# Nanobody substitutions at the surface of an ArsR family regulator

The target was an ArsR family transcriptional regulator from Archaeoglobaceae.

Target sequence: MREVIRMFVRDLDLIRFIEGNNGICISDVARRLKMPYSTAYVKVHRLEKAGLLDFEYVSGKKTIKLTETAIELIQALEMIEREKKELKH

Starting nanobody, numbered sequentially along the chain: QVQLQESGGGLVQAGESLRLSCAASGGTSSIDIGGWFRQAPGKEREFVASILTKNGSSYAMDFVKGRFTISRDNSKNTLYLQMNSLKPEDTAVYYCAADDLDVEGDDNEPFAYWGQGTQVTVSS

All structures and outcomes described here came from computation, and no affinity was measured.

## CDR3 and the adjoining loops

The first mutant combined p.Leu101Asn and p.Asp107Leu, and its predicted affinity fell sharply. In the starting nanobody, Leu101 lay against target His45 and Arg46, while Asp107 formed salt bridges with target Arg10 and Lys43. The mutant could not be placed reliably on the target. Losing a nonpolar surface, a negative charge or both may have been responsible.

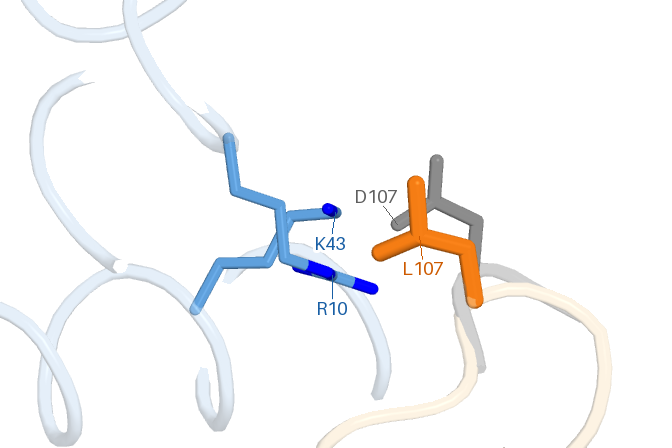
The p.Asp107Leu substitution is overlaid on the earlier pose near target Arg10 and Lys43, with the old side chain gray, the new one orange and target residues blue. In every panel, a dashed line is a polar contact in that particular model; the description keeps to bonds found in a majority of the models.

Together, p.Asp99Val and p.Val103Ile were predicted to improve binding greatly. Position 99 exchanged a salt bridge with target Arg46 for packing against target Val42, suggesting that a small hydrophobic group suited this spot. Position 103 left target Glu3 and only grazed Arg46. Nanobody Leu101 also reached target Lys49, although Tyr59 lost its packing on target Tyr41. This mutant became the current lead.

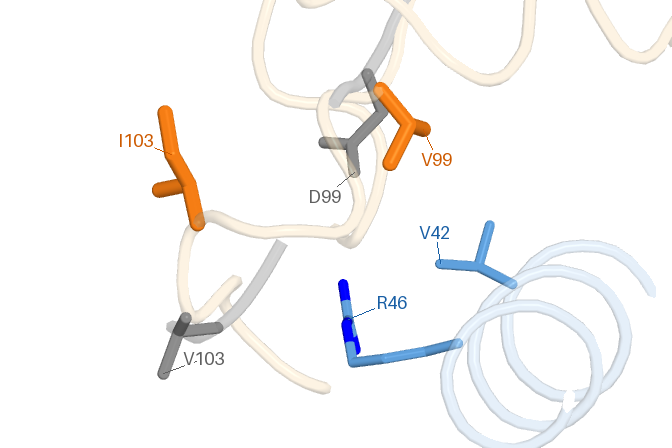
The p.Asp99Val and p.Val103Ile substitutions are shown by target Val42 and Arg46, with the old binder overlaid on the new pose.

With p.Gly34Met and p.Ser57Asp, predicted affinity rose. Ser57 had only brushed target Tyr41 and Lys62, whereas Asp57 formed a salt bridge with that lysine. Position 34 made no lasting target contact in either form, but neighboring Ile33 gained packing against target His45. Charge pairing was a plausible contributor, although methionine could have acted indirectly. Both substitutions were carried forward.

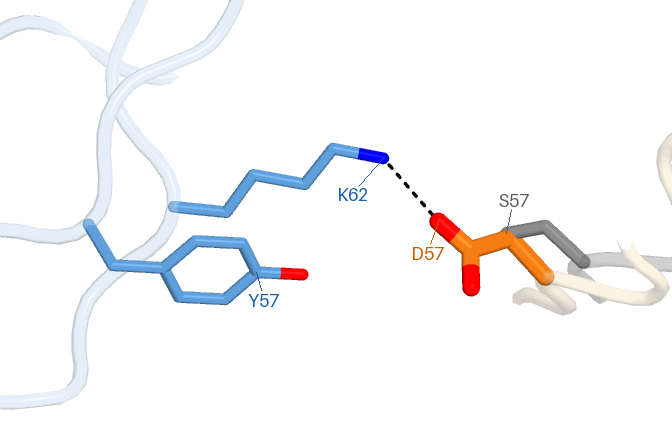
The p.Ser57Asp substitution is shown beside target Tyr57 and Lys62.

## Contacts around target Lys49

A mutant carrying p.Asp32Gln and p.Pro110Tyr was predicted to bind much worse than the current lead. Gln32 still touched target Lys49 but lacked the charge for aspartate's salt bridge. Tyr110 retained proline's packing on target Thr39 and Val42 and extended to Lys43. Meanwhile, nanobody Asp107 lost its salt bridge to that lysine, and Glu104 lost its packing on target Arg10. The bulky ring may have displaced useful neighbors.

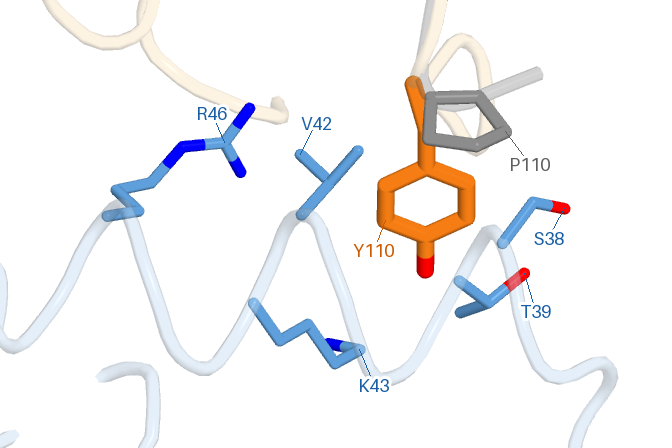
The p.Pro110Tyr substitution is shown among target Ser38, Thr39, Val42, Lys43 and Arg46.

The pair p.Asp32Trp and p.Ser50Val was predicted to impair binding severely, and the modelled complex was too uncertain to interpret. Tryptophan could not reproduce Asp32's charge pairing with target Lys49, and valine lacked the hydroxyl of Ser50, which had hydrogen-bonded to target Tyr41. Either loss could have mattered.

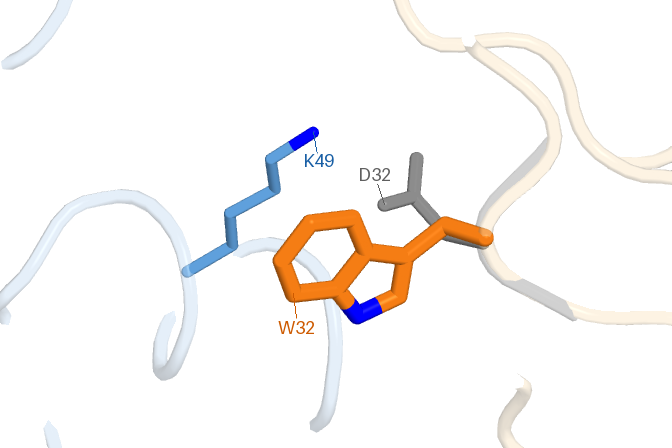
The p.Asp32Trp substitution is overlaid on the earlier pose beside target Lys49.

Combining p.Asp32Leu with p.Asp102Glu lowered predicted affinity steeply. Both aspartates had formed salt bridges with target Lys49. Leu32 merely packed against target Arg46 and Lys49, while Glu102 engaged target Arg6 and Arg10 and approached the like-charged Glu3. Nanobody Leu101 left target His45 and Arg46 for Met7, and Asp57 lost its salt bridge. The new contacts apparently did not compensate for this rearrangement.

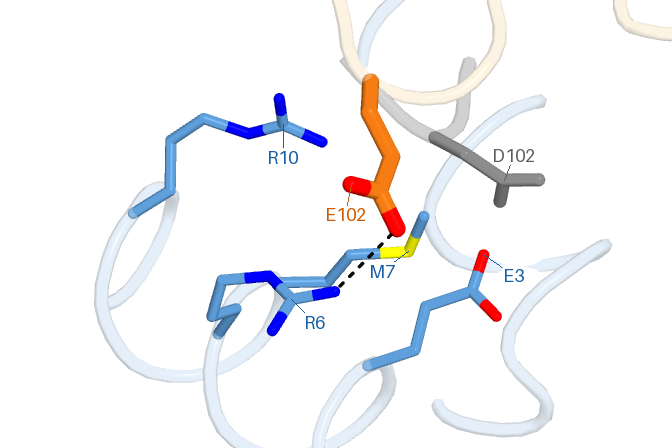
The p.Asp102Glu substitution is shown near target Glu3, Arg6, Met7 and Arg10, with the old binder overlaid on the new pose.

## Packing around target Tyr41 and His45

The substitutions p.Leu52Ile and p.Leu101Ile were predicted to weaken binding greatly. Ile52 preserved the packing on target Tyr41 and His45. Ile101 still touched target Arg46 and Lys49, but lost His45 and the backbone hydrogen bond to Arg46. Nanobody Ile33 also left His45, and the Asp57 salt bridge disappeared. Isoleucine branches closer to the backbone than leucine, so shape probably mattered as well as hydrophobicity.

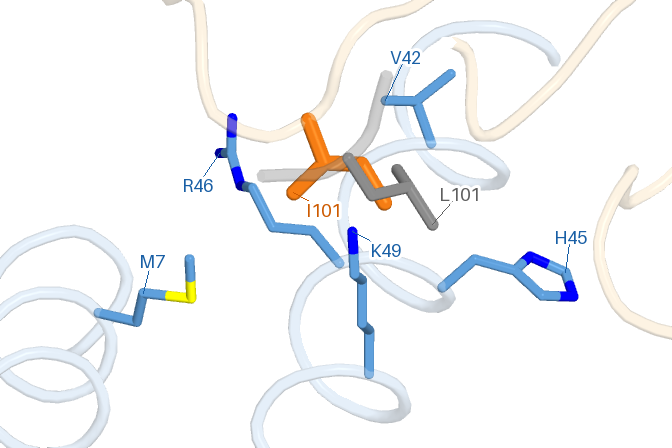
The p.Leu101Ile substitution is shown with target Met7, Val42, His45, Arg46 and Lys49.

Predicted affinity was essentially unchanged by p.Ile51Ala and p.Tyr59Phe. Position 51 hardly reached target Tyr41 in either form. Phe59 kept the packing on target Tyr37 and added Tyr41, while nanobody Leu52 lost its contact with Tyr41. An aromatic ring without a hydroxyl seemed sufficient at position 59, but the current lead was retained.

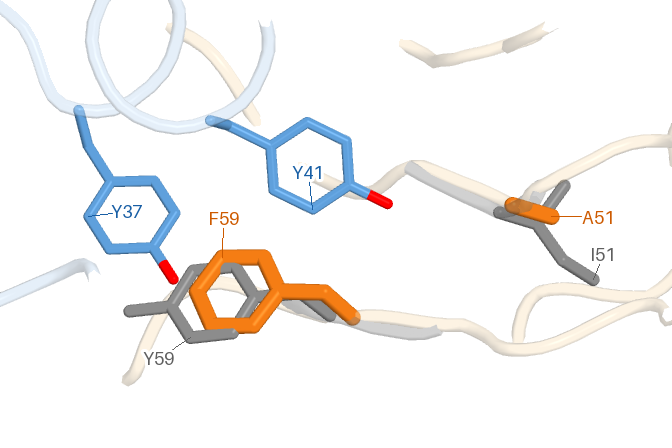
The p.Tyr59Phe and p.Ile51Ala substitutions are shown near target Tyr37 and Tyr41.

## Charged contacts and CDR2

The mutant with p.Asp32Asn and p.Glu104Gln was predicted to bind worse. Each substitution replaced an acid with a similarly shaped amide. Asn32 stayed against target Lys49 without the salt bridge, and Gln104 packed on target Arg10 as glutamate had. With packing preserved, the decline pointed to the loss of negative charge near these basic residues.

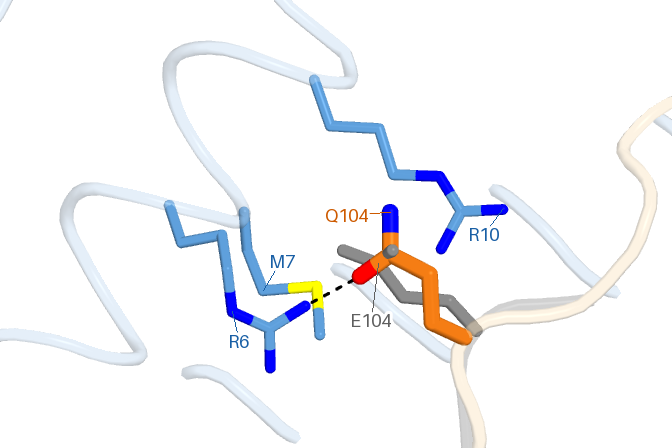
The p.Glu104Gln substitution is shown near target Arg6, Met7 and Arg10.

Introducing p.Asp57Ser and p.Gly105Pro left predicted binding about the same. Ser57 gave up the salt bridge to target Lys62, and nanobody Ile33 lost contact with target His45. Pro105 kept glycine's backbone hydrogen bond to target Arg10 and added packing on Arg10 and Arg46. Gains and losses may have cancelled, or each may have been small. Neither substitution was kept.

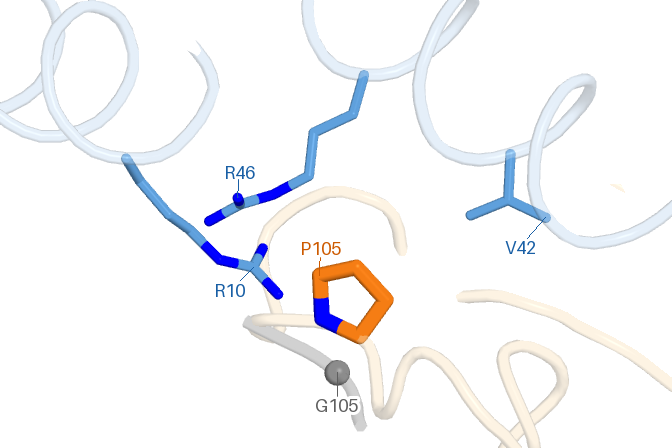
The p.Gly105Pro substitution is shown with target Arg10, Val42 and Arg46.

A large drop in predicted affinity followed p.Ser50Lys and p.Asp102Asn. No dependable binding geometry emerged. A long, charged lysine may have fitted poorly where the small serine had hydrogen-bonded to target Tyr41, and Asn102 lacked the charge that had paired with target Lys49.

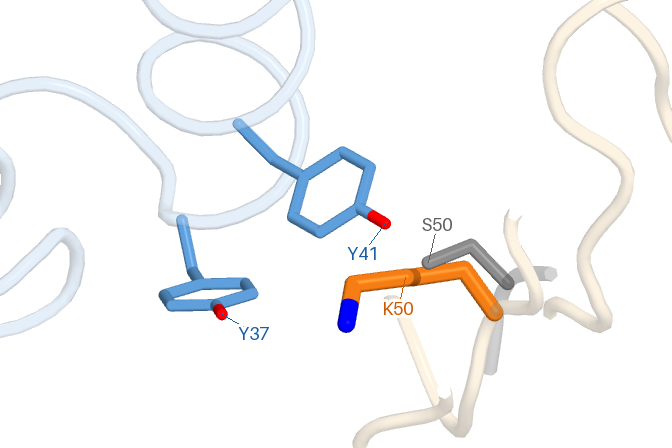
The p.Ser50Lys substitution is shown near target Tyr37 and Tyr41.

The combination of p.Lys54Ser and p.Asp57Ser was predicted to impair binding. Lys54 had formed a salt bridge with target Glu48, and Asp57 with target Lys62, but the short, neutral serines sustained neither. Since p.Asp57Ser had been tolerated alongside Pro105, the decline could have reflected the loss of Lys54, the absence of a compensating proline, or both.

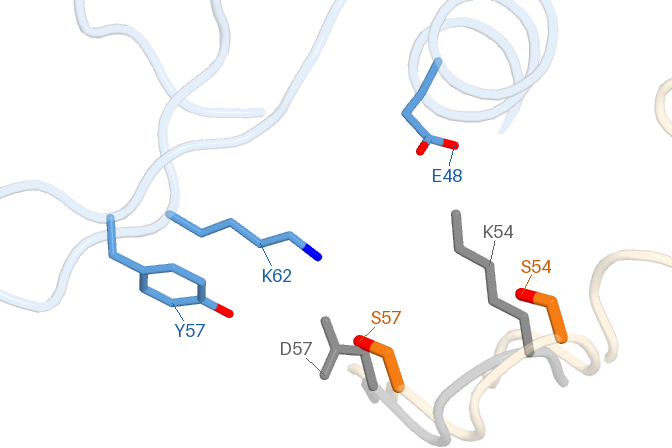
The p.Asp57Ser and p.Lys54Ser substitutions are shown with target Glu48, Tyr57 and Lys62.

## Positions in and around CDR1 and CDR3

The mutant bearing p.Thr28Ile and p.Ala112Asp was predicted to bind better. Neither position contacted the target consistently, before or after substitution, although nanobody Ile103 gained a backbone hydrogen bond to target Arg46. Direct contacts at the substituted sites did not explain the gain, leaving loop conformation or overall charge as possibilities. This mutant became the current lead.

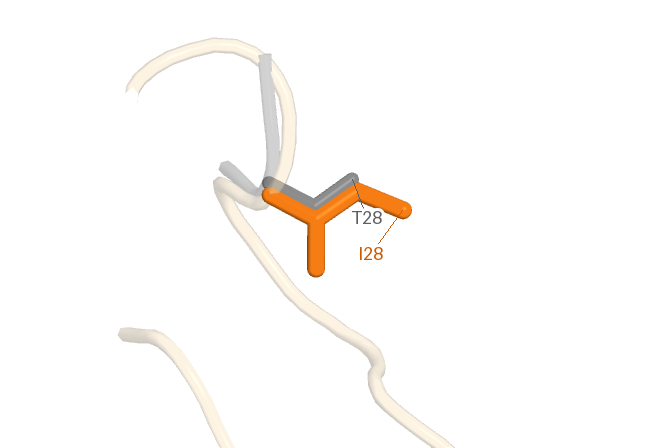
The p.Thr28Ile substitution is shown with no target residue close enough to be drawn.

Predicted affinity fell markedly with p.Asp100Glu and p.Leu101Tyr. Position 100 remained at the fringe of target Arg46. Tyr101 kept target Lys49 but traded His45 and Arg46 for Glu3 and Met7. Nanobody Asp57 and Asp102 lost their salt bridges, Asp102 neared target Glu3, and Gly105 lost its hydrogen bond to target Arg10. The larger ring may have pushed CDR3 out of position.

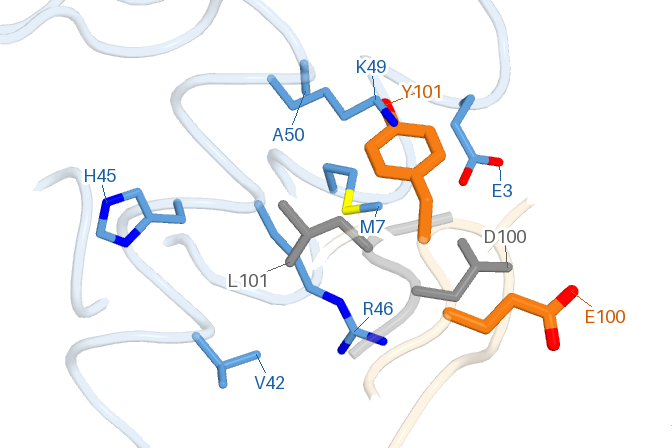
The p.Leu101Tyr and p.Asp100Glu substitutions are shown among target Glu3, Met7, Val42, His45, Arg46, Lys49 and Ala50.

Paired, p.Lys54Ile and p.Asp107Gln were predicted to impair binding substantially. Ile54 offered no replacement for the salt bridge to target Glu48. Gln107 packed on target Arg10 and hydrogen-bonded to Lys43, but lost aspartate's salt bridges and its backbone hydrogen bond to target Thr39. Nanobody Gly105 also lost its bond to Arg10. Neutral contacts appeared to be poor replacements for charge pairs.

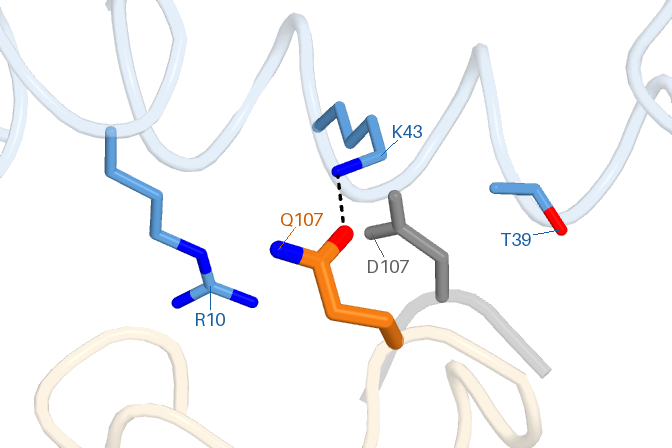
The p.Asp107Gln substitution is shown beside target Arg10, Thr39 and Lys43.

With p.Ile33Pro and p.Asp107Glu, the nanobody was predicted to bind far worse, and its position on the target became uncertain. Ile33 had packed against target Tyr41, Val42 and His45, and proline may have distorted that part of CDR1. Glu107 kept the negative charge but might have been too long for the site at target Arg10 and Lys43. These effects could not be separated.

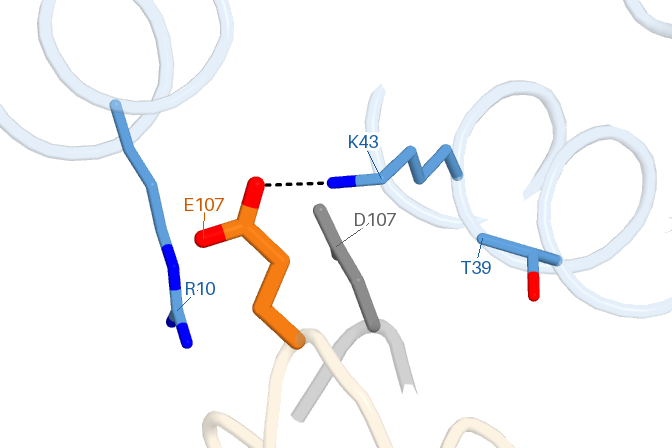
The p.Asp107Glu substitution is shown beside target Arg10, Thr39 and Lys43.

The substitutions p.Asp32Ala and p.Glu104His caused a steep fall in predicted affinity. Ala32 no longer held target Lys49, and His104 replaced glutamate's packing on target Arg10 with a backbone hydrogen bond. Nanobody Asp107 also lost its hydrogen bond to target Thr39 and its packing on Lys43. Removing acids from opposite this basic surface again seemed costly.

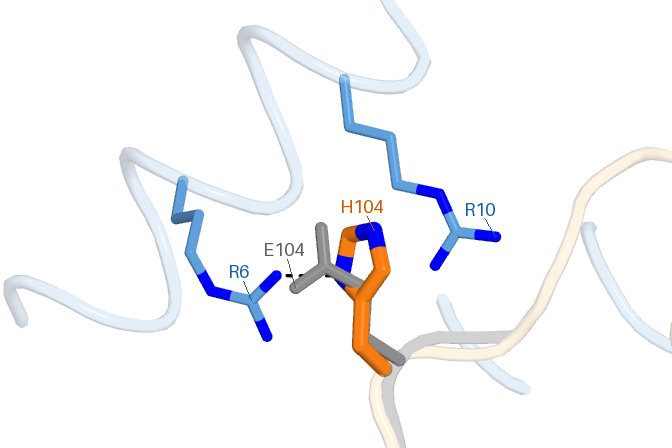
The p.Glu104His substitution is shown near target Arg6 and Arg10.

## The interface as a whole

The best design overall carried p.Thr28Ile, p.Gly34Met, p.Ser57Asp, p.Asp99Val, p.Val103Ile and p.Ala112Asp. It had a confidently modelled interface and was predicted to bind far better than the starting nanobody.

Final sequence: QVQLQESGGGLVQAGESLRLSCAASGGISSIDIMGWFRQAPGKEREFVASILTKNGDSYAMDFVKGRFTISRDNSKNTLYLQMNSLKPEDTAVYYCAAVDLDIEGDDNEPFDYWGQGTQVTVSS

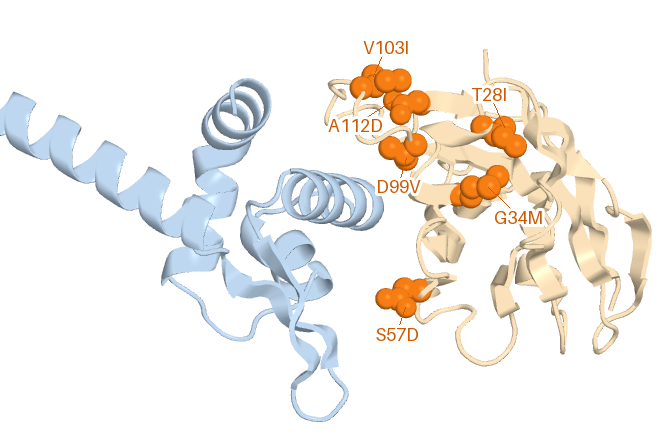
The final complex is shown with the target pale blue, the binder pale orange and side chains that differ from the start as orange spheres.

Because substitutions came in pairs, preferences at individual positions remained inferences. The predictions favored a closely fitted, largely nonpolar center. Nanobody Phe37, Phe47, Met61 and an aromatic residue at 59 covered target Tyr37 and Ser38, while the small, polar Ser50 hydrogen-bonded to target Tyr41. Nanobody Ile33, Leu52, Val99, Pro110 and Phe111 packed around target Tyr41, Val42 and His45, and Leu101 lay across target His45, Arg46 and Lys49.

Around this center, the predictions favored complementary charges: nanobody Asp32 and Asp102 for target Lys49, Asp107 for target Arg10 and Lys43, Glu104 near target Arg10, and Lys54 for target Glu48. The pairing of nanobody Asp57 with target Lys62 appeared helpful but dispensable.

The predictions argued against neutralizing Asp32 or Asp107, lengthening Asp102 or Asp107, enlarging Ser50 or Pro110, putting proline at 33, or replacing Leu101, even with isoleucine.